Substitutions in a minibinder against a MarR family regulator

The target is a DNA-binding transcriptional regulator of the MarR family, from Chitinophaga. The site is mostly helical and faces an 80-residue minibinder.

Target sequence: MKNSDISERLRINIASTVIRIHTAYRLRLLQVFMQAGIDITPDMYFVLKHLWAKDNGSRQQNLADKTGKDKASLTKLLENLEKRGLVNRKTDERDKRSKRVWLTTTGRKLKEKVYPLALSVVELTEQGVGHADLQQAQSILETVYNNIKR

Starting binder: MTLQNKMKRFIKDMADDDEPLTQKITKKVKDAFDSGASFSELIKIVEKFLEDNKDSVSVTGKTHAKQFLLIIEMLKEQEQ

Binder helix 4 lies along target Arg26, Leu27, Leu30 and Met34. Binder helix 1 and the following loop face a more polar surface, including target Asp39, Lys76, Asn80 and Arg84.

All structures and outcomes here are computed predictions, not experimental measurements. Each round alters the baseline, meaning the best binder so far.

1. Binder Gln67 hydrogen-bonds to target Arg26 and rests against Leu27, Leu30 and Pro42. Should we expect glutamate in place of Gln67 to boost binding? Prediction: Yes, a boost is likely. Glutamate forms a salt bridge with Arg26 and still touches both leucines, probably benefiting from added charge at similar length. Glu67 joins the baseline.

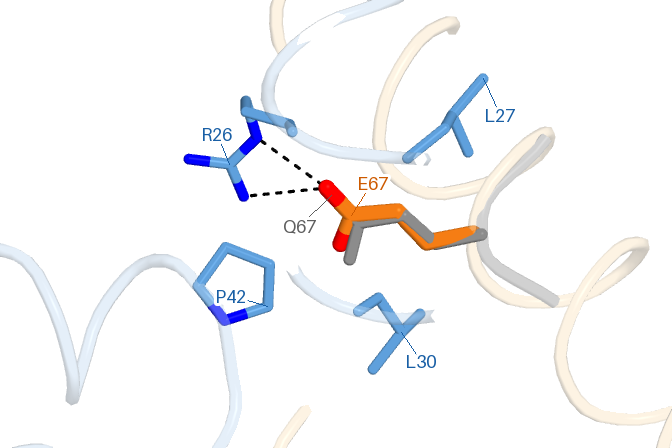
Glutamate (orange) in place of Gln67 (gray), with target Arg26, Leu27, Leu30 and Pro42 in blue. In every panel, a dashed line is a polar contact in that particular model; the text counts only contacts that most of the models share.

2. Binder Leu70 lies against target Leu27, Leu30 and Gln31. What does lysine in place of Leu70 do to affinity? Prediction: It lowers it. Lysine touches Leu30 and hydrogen-bonds to Gln31 but loses Leu27, suggesting that this patch prefers a nonpolar partner. Leu70 stays.

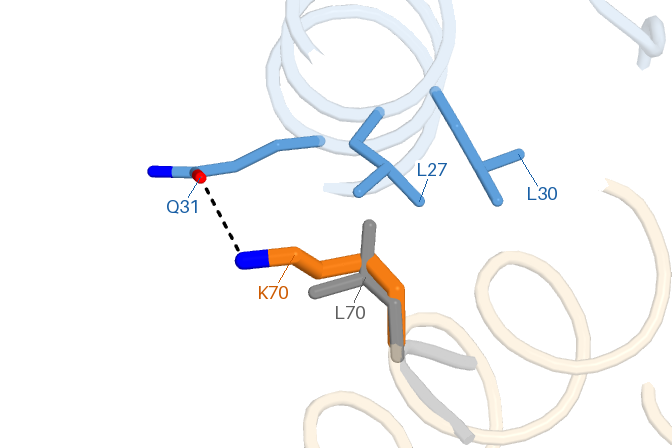
Lysine in place of Leu70, with target Leu27, Leu30 and Gln31.

3. Binder Arg9 forms a salt bridge with target Asp39 and touches the like-charged Arg84. With leucine in place of Arg9, is binding less or more avid? Prediction: About equally avid. Leucine only grazes Arg84, but binder Lys6 takes over the bridge and binder Phe10 reaches target Met34, which may compensate. Arg9 stays.

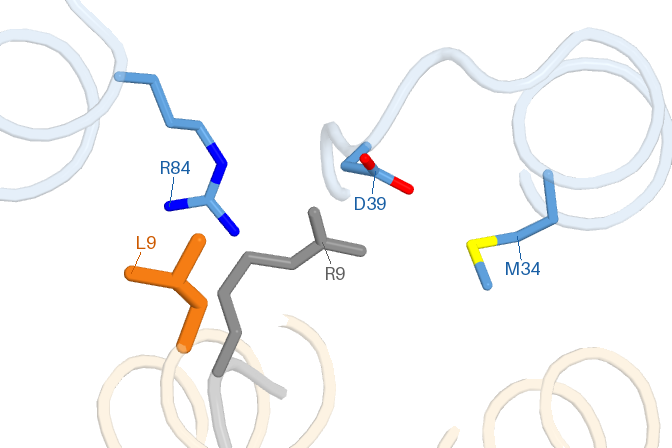
Leucine in place of Arg9, with target Met34, Asp39 and Arg84.

4. Binder Ile71 touches target Met34. Is tyrosine in place of Ile71 likely to strengthen binding? Prediction: Yes, by a large margin. The ring covers both Leu30 and Met34, apparently filling this nonpolar patch better. In the binder's loop, Asp17 gains a salt bridge to target Lys69, and Asp18 a backbone hydrogen bond to target Ser73. Tyr71 joins the baseline.

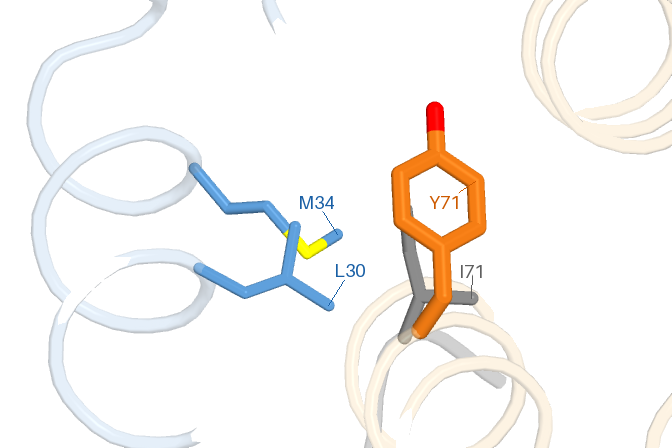
Tyrosine in place of Ile71, with target Leu30 and Met34.

5. Binder Glu67 pairs with target Arg26 and contacts Leu27, Leu30 and Pro42. Would one anticipate weaker binding with aspartate in place of Glu67? Prediction: Yes, far weaker. The salt bridge survives, but the packing disappears, as does binder His64's hydrogen bond to Arg26. Charge seems insufficient without glutamate's extra carbon. Glu67 stays.

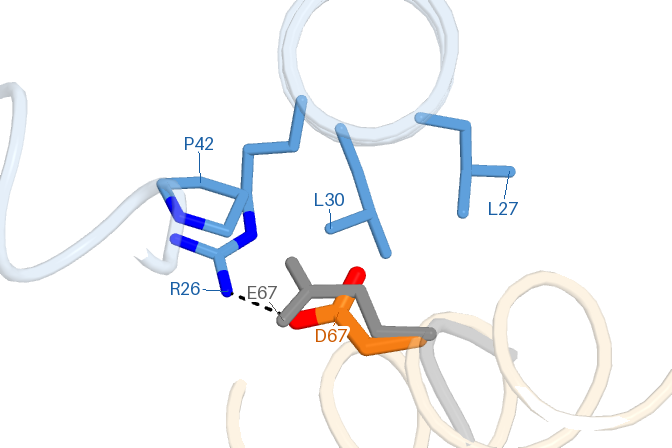
Aspartate in place of Glu67, with target Arg26, Leu27, Leu30 and Pro42.

6. Binder Lys12 sits near another positive residue, target Lys83. Should we expect leucine in place of Lys12 to boost binding? Prediction: No, expect little change. Leucine just brushes target Asn80, and the repulsion it removes is presumably minor. Lys12 stays.

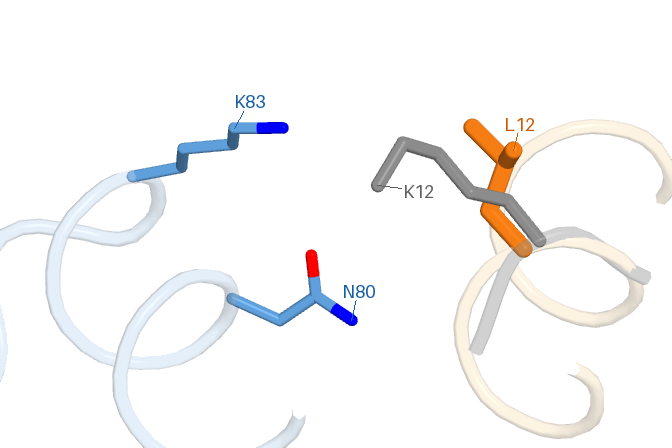
Leucine in place of Lys12, with target Asn80 and Lys83.

7. Binder Tyr71 covers target Leu30 and Met34. What does leucine in place of Tyr71 do to affinity? Prediction: It lowers it. Leucine reaches only Met34, and the binder's loop loses its bonds to target Lys69 and Ser73. Like isoleucine, it appears too small to span the patch. Tyr71 stays.

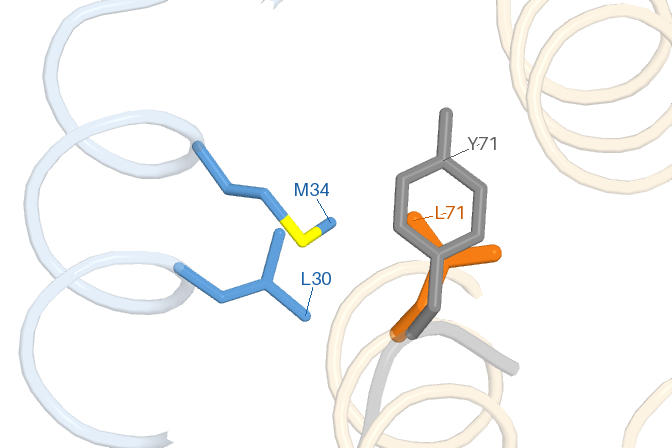
Leucine in place of Tyr71, with target Leu30 and Met34.

8. Binder Asp17 pairs with target Lys69 but lies near the negative Asp43. With tyrosine in place of Asp17, is binding less or more avid? Prediction: About equally avid. Tyrosine leans on Asp43 and hydrogen-bonds to it, perhaps offsetting the lost salt bridge. Asp17 stays.

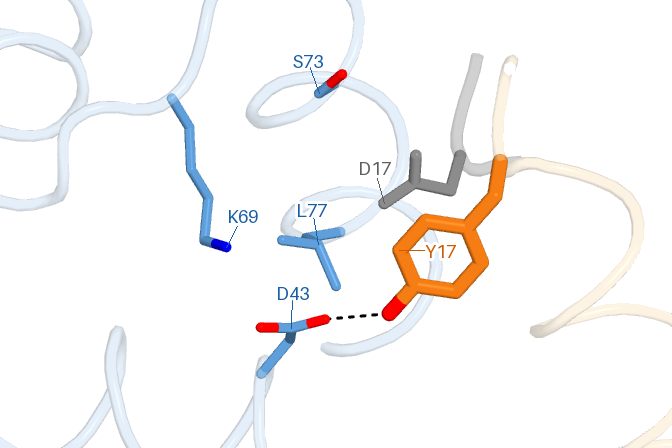
Tyrosine in place of Asp17, with target Asp43, Lys69, Ser73 and Leu77.

9. Binder Glu67 bridges to target Arg26, though it too lies near target Asp43. Is arginine in place of Glu67 likely to strengthen binding? Prediction: No, it probably weakens it greatly. No reliable bound arrangement emerges, so new contacts cannot be described. Repulsion from Arg26 is a plausible cause. Glu67 stays.

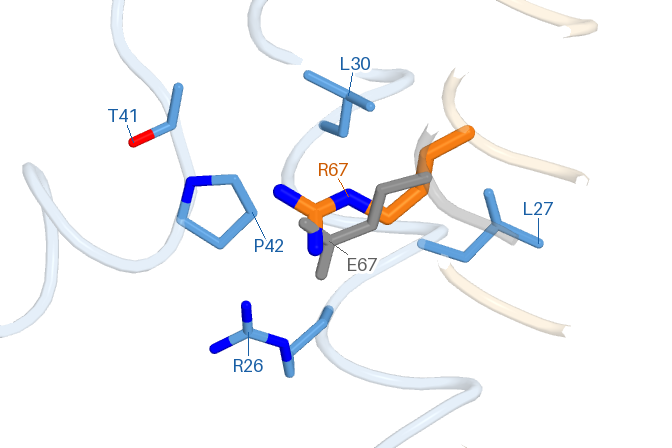
Arginine in place of Glu67, with target Arg26, Leu27, Leu30 and Pro42.

10. Binder His64, on helix 4, hydrogen-bonds to target Arg26 and Asp43. Would one anticipate weaker binding with asparagine in place of His64? Prediction: Yes, weaker binding is anticipated. Asparagine scarcely reaches Arg26 and makes neither bond, probably because it is too short. His64 stays.

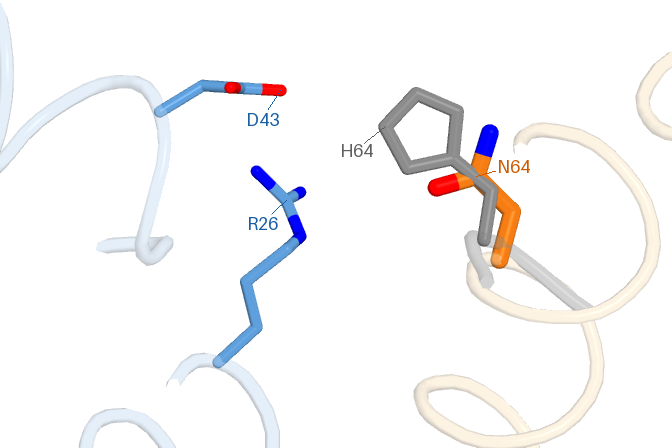
Asparagine in place of His64, with target Arg26 and Asp43.

11. Binder Phe10, on helix 1, rests on target Thr41. Should we expect leucine in place of Phe10 to boost binding? Prediction: No, expect a steep decline. Leucine makes no lasting contact, and binder Asp13 loses its packing against target Thr41 and Met44. The ring may help seat the whole helix. Phe10 stays.

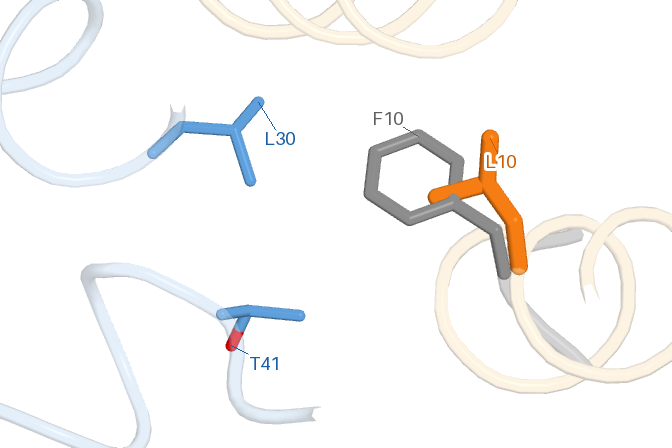
Leucine in place of Phe10, with target Leu30 and Thr41.

12. Binder Lys66, on helix 4, touches target Leu27. What does glutamine in place of Lys66 do to affinity? Prediction: It leaves it about unchanged. Glutamine keeps the contact, which suggests that the charge matters little. Lys66 stays.

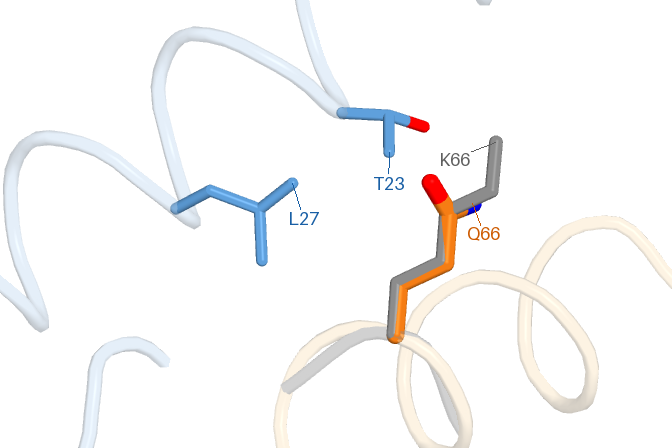
Glutamine in place of Lys66, with target Thr23 and Leu27.

13. Binder Arg9 touches both the negative Asp39 and the positive Arg84 of the target. With glutamate in place of Arg9, is binding less or more avid? Prediction: Less avid. Glutamate finds no stable partner, even in Arg84. The likely cost is the Asp39 bridge, which here, unlike with leucine, goes unreplaced. Arg9 stays.

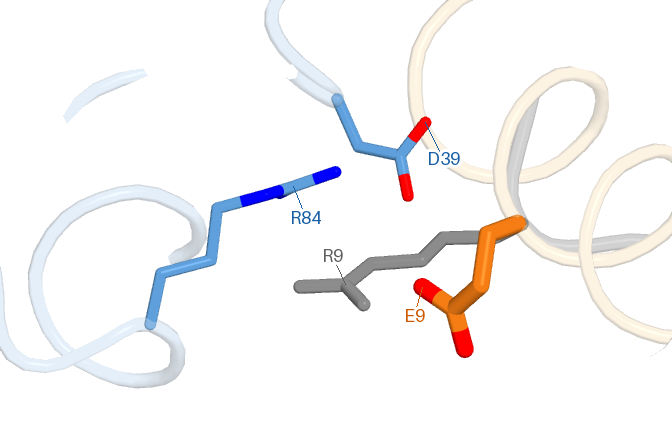
Glutamate in place of Arg9, with target Asp39 and Arg84.

14. Binder Tyr71 lays its ring on target Leu30 and Met34. Is tryptophan in place of Tyr71 likely to strengthen binding? Prediction: No, it probably weakens it greatly. Tryptophan touches the same residues, so local contacts do not explain the drop. Its bulk may shift the binder, whose Phe10 and Asp17 lose target Thr41 and Lys69, respectively. Tyr71 stays.

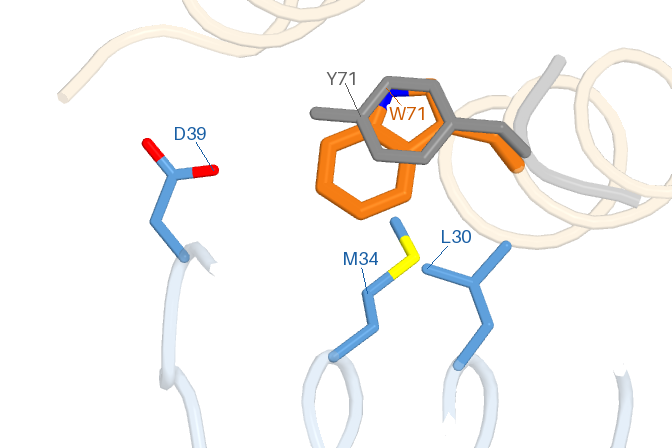
Tryptophan in place of Tyr71, with target Leu30, Met34 and Asp39.

15. Binder Asp13 touches target Thr41 and Met44, hydrogen-bonds to Asn80 and forms a salt bridge with Arg84. Would one anticipate weaker binding with histidine in place of Asp13? Prediction: Yes, weaker binding is anticipated. Histidine hydrogen-bonds to Thr41 but loses the other partners, suggesting that its ring fits poorly here. Asp13 stays.

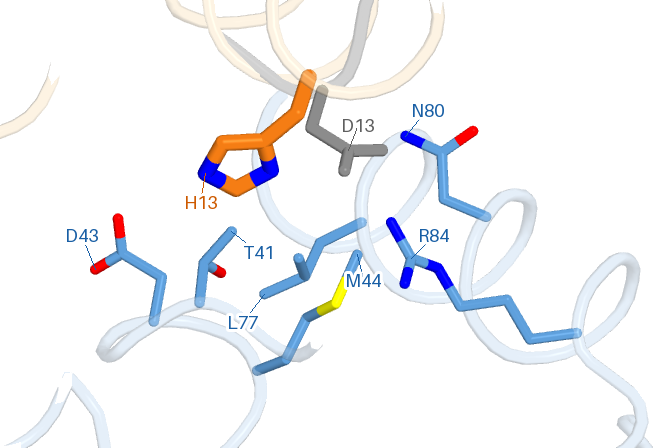
Histidine in place of Asp13, with target Thr41, Met44, Asn80 and Arg84.

16. Binder Tyr71 contacts target Leu30 and Met34. Should we expect aspartate in place of Tyr71 to boost binding? Prediction: No, expect a severe decline. The model cannot place this variant with any certainty. A short, charged side chain is presumably ill suited to the nonpolar patch. Tyr71 stays.

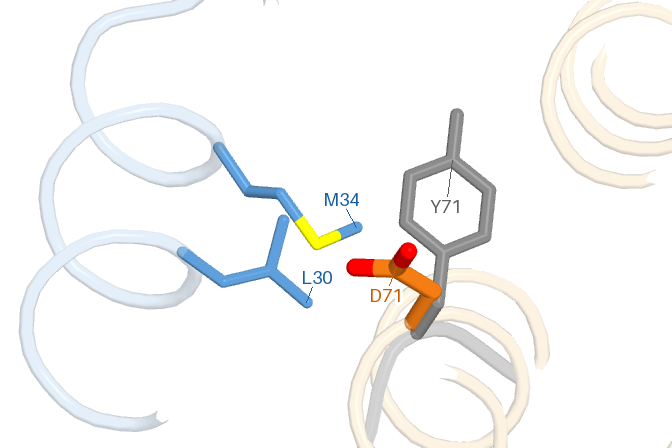
Aspartate in place of Tyr71, overlaid on the baseline's pose, with target Leu30 and Met34.

17. Binder Arg9 bridges to target Asp39 beside Arg84. What does asparagine in place of Arg9 do to affinity? Prediction: It lowers it. Asparagine has no consistent contact with the target. As with glutamate, nothing replaces the bridge, which probably accounts for the loss. Arg9 stays.

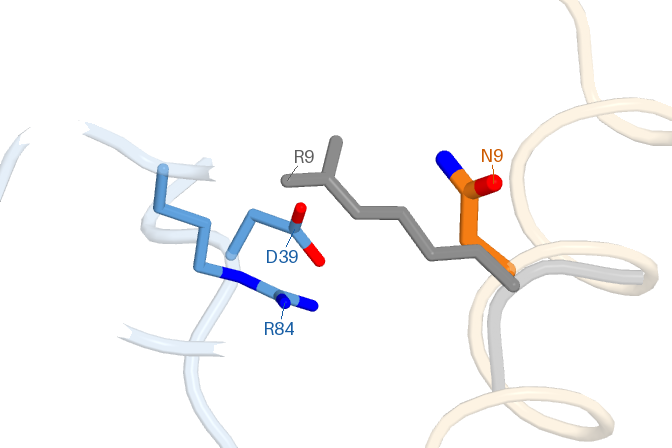
Asparagine in place of Arg9, with target Asp39 and Arg84.

18. Binder Asp13 engages target Thr41, Met44, Asn80 and Arg84. With serine in place of Asp13, is binding less or more avid? Prediction: About equally avid. Serine hydrogen-bonds to Asn80 and Arg84, both of which histidine loses, so keeping these partners may matter more than charge. Asp13 stays.

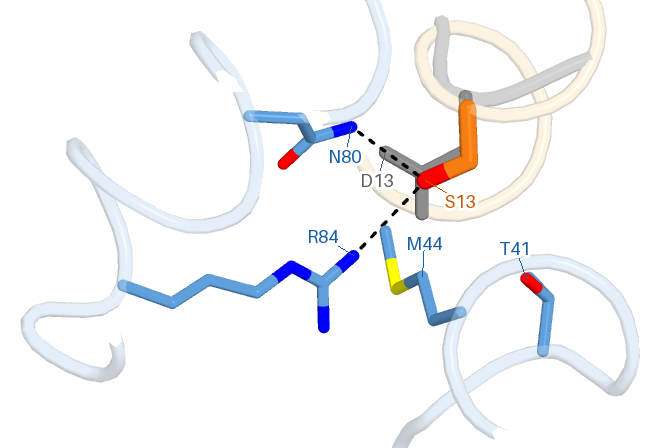
Serine in place of Asp13, with target Thr41, Met44, Asn80 and Arg84.

19. Binder Asp16, on helix 1, touches target Lys76 and hydrogen-bonds to Asn80. Binder Asp18, in the loop, makes a backbone hydrogen bond with target Ser73 and lies near the like-charged Asp70. Are alanine in place of Asp16 and threonine in place of Asp18 together likely to strengthen binding? Prediction: Yes, greatly. Alanine keeps only the Lys76 contact, while threonine retains the backbone bond and adds hydrogen bonds to Asp70 and Ser73. Trading repulsion for hydrogen bonding may help, but neither substitution can be credited alone. Both join the baseline.

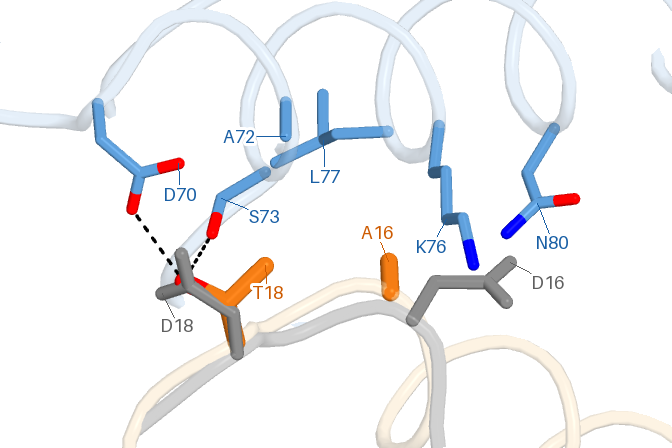
Alanine in place of Asp16 and threonine in place of Asp18, with target Asp70, Ser73, Lys76 and Asn80.

The best design overall carries Ala16, Thr18, Glu67 and Tyr71. Its interface is modelled with confidence, and it is predicted to bind far better than the start.

Final binder: MTLQNKMKRFIKDMAADTEPLTQKITKKVKDAFDSGASFSELIKIVEKFLEDNKDSVSVTGKTHAKEFLLYIEMLKEQEQ

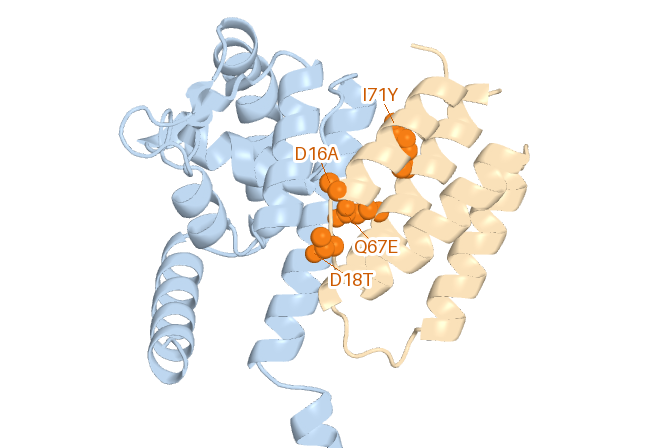
The final complex, with the target pale blue, the binder pale orange and the side chains that differ from the start as orange spheres.

On binder helix 4, the predictions favor glutamate at 67, which pairs with target Arg26 while reaching the nearby leucines, and histidine at 64 to link target Arg26 and Asp43. Leucine at 70 and tyrosine at 71 cover the target's nonpolar strip of Leu27, Leu30 and Met34. On helix 1 and its loop, they favor phenylalanine at 10, a small hydrogen-bonding residue at 13, a positive partner for target Asp39, and alanine at 16 together with threonine at 18. Binder positions 12, 17 and 66 tolerate the substitutions tried.

The predictions argue against shortening or reversing the charge of the acid at 67, placing lysine at 70, or using a smaller, bulkier or charged residue at 71. They also disfavor shrinking the side chain at 10 or 64, histidine at 13, and leaving target Asp39 without its salt bridge.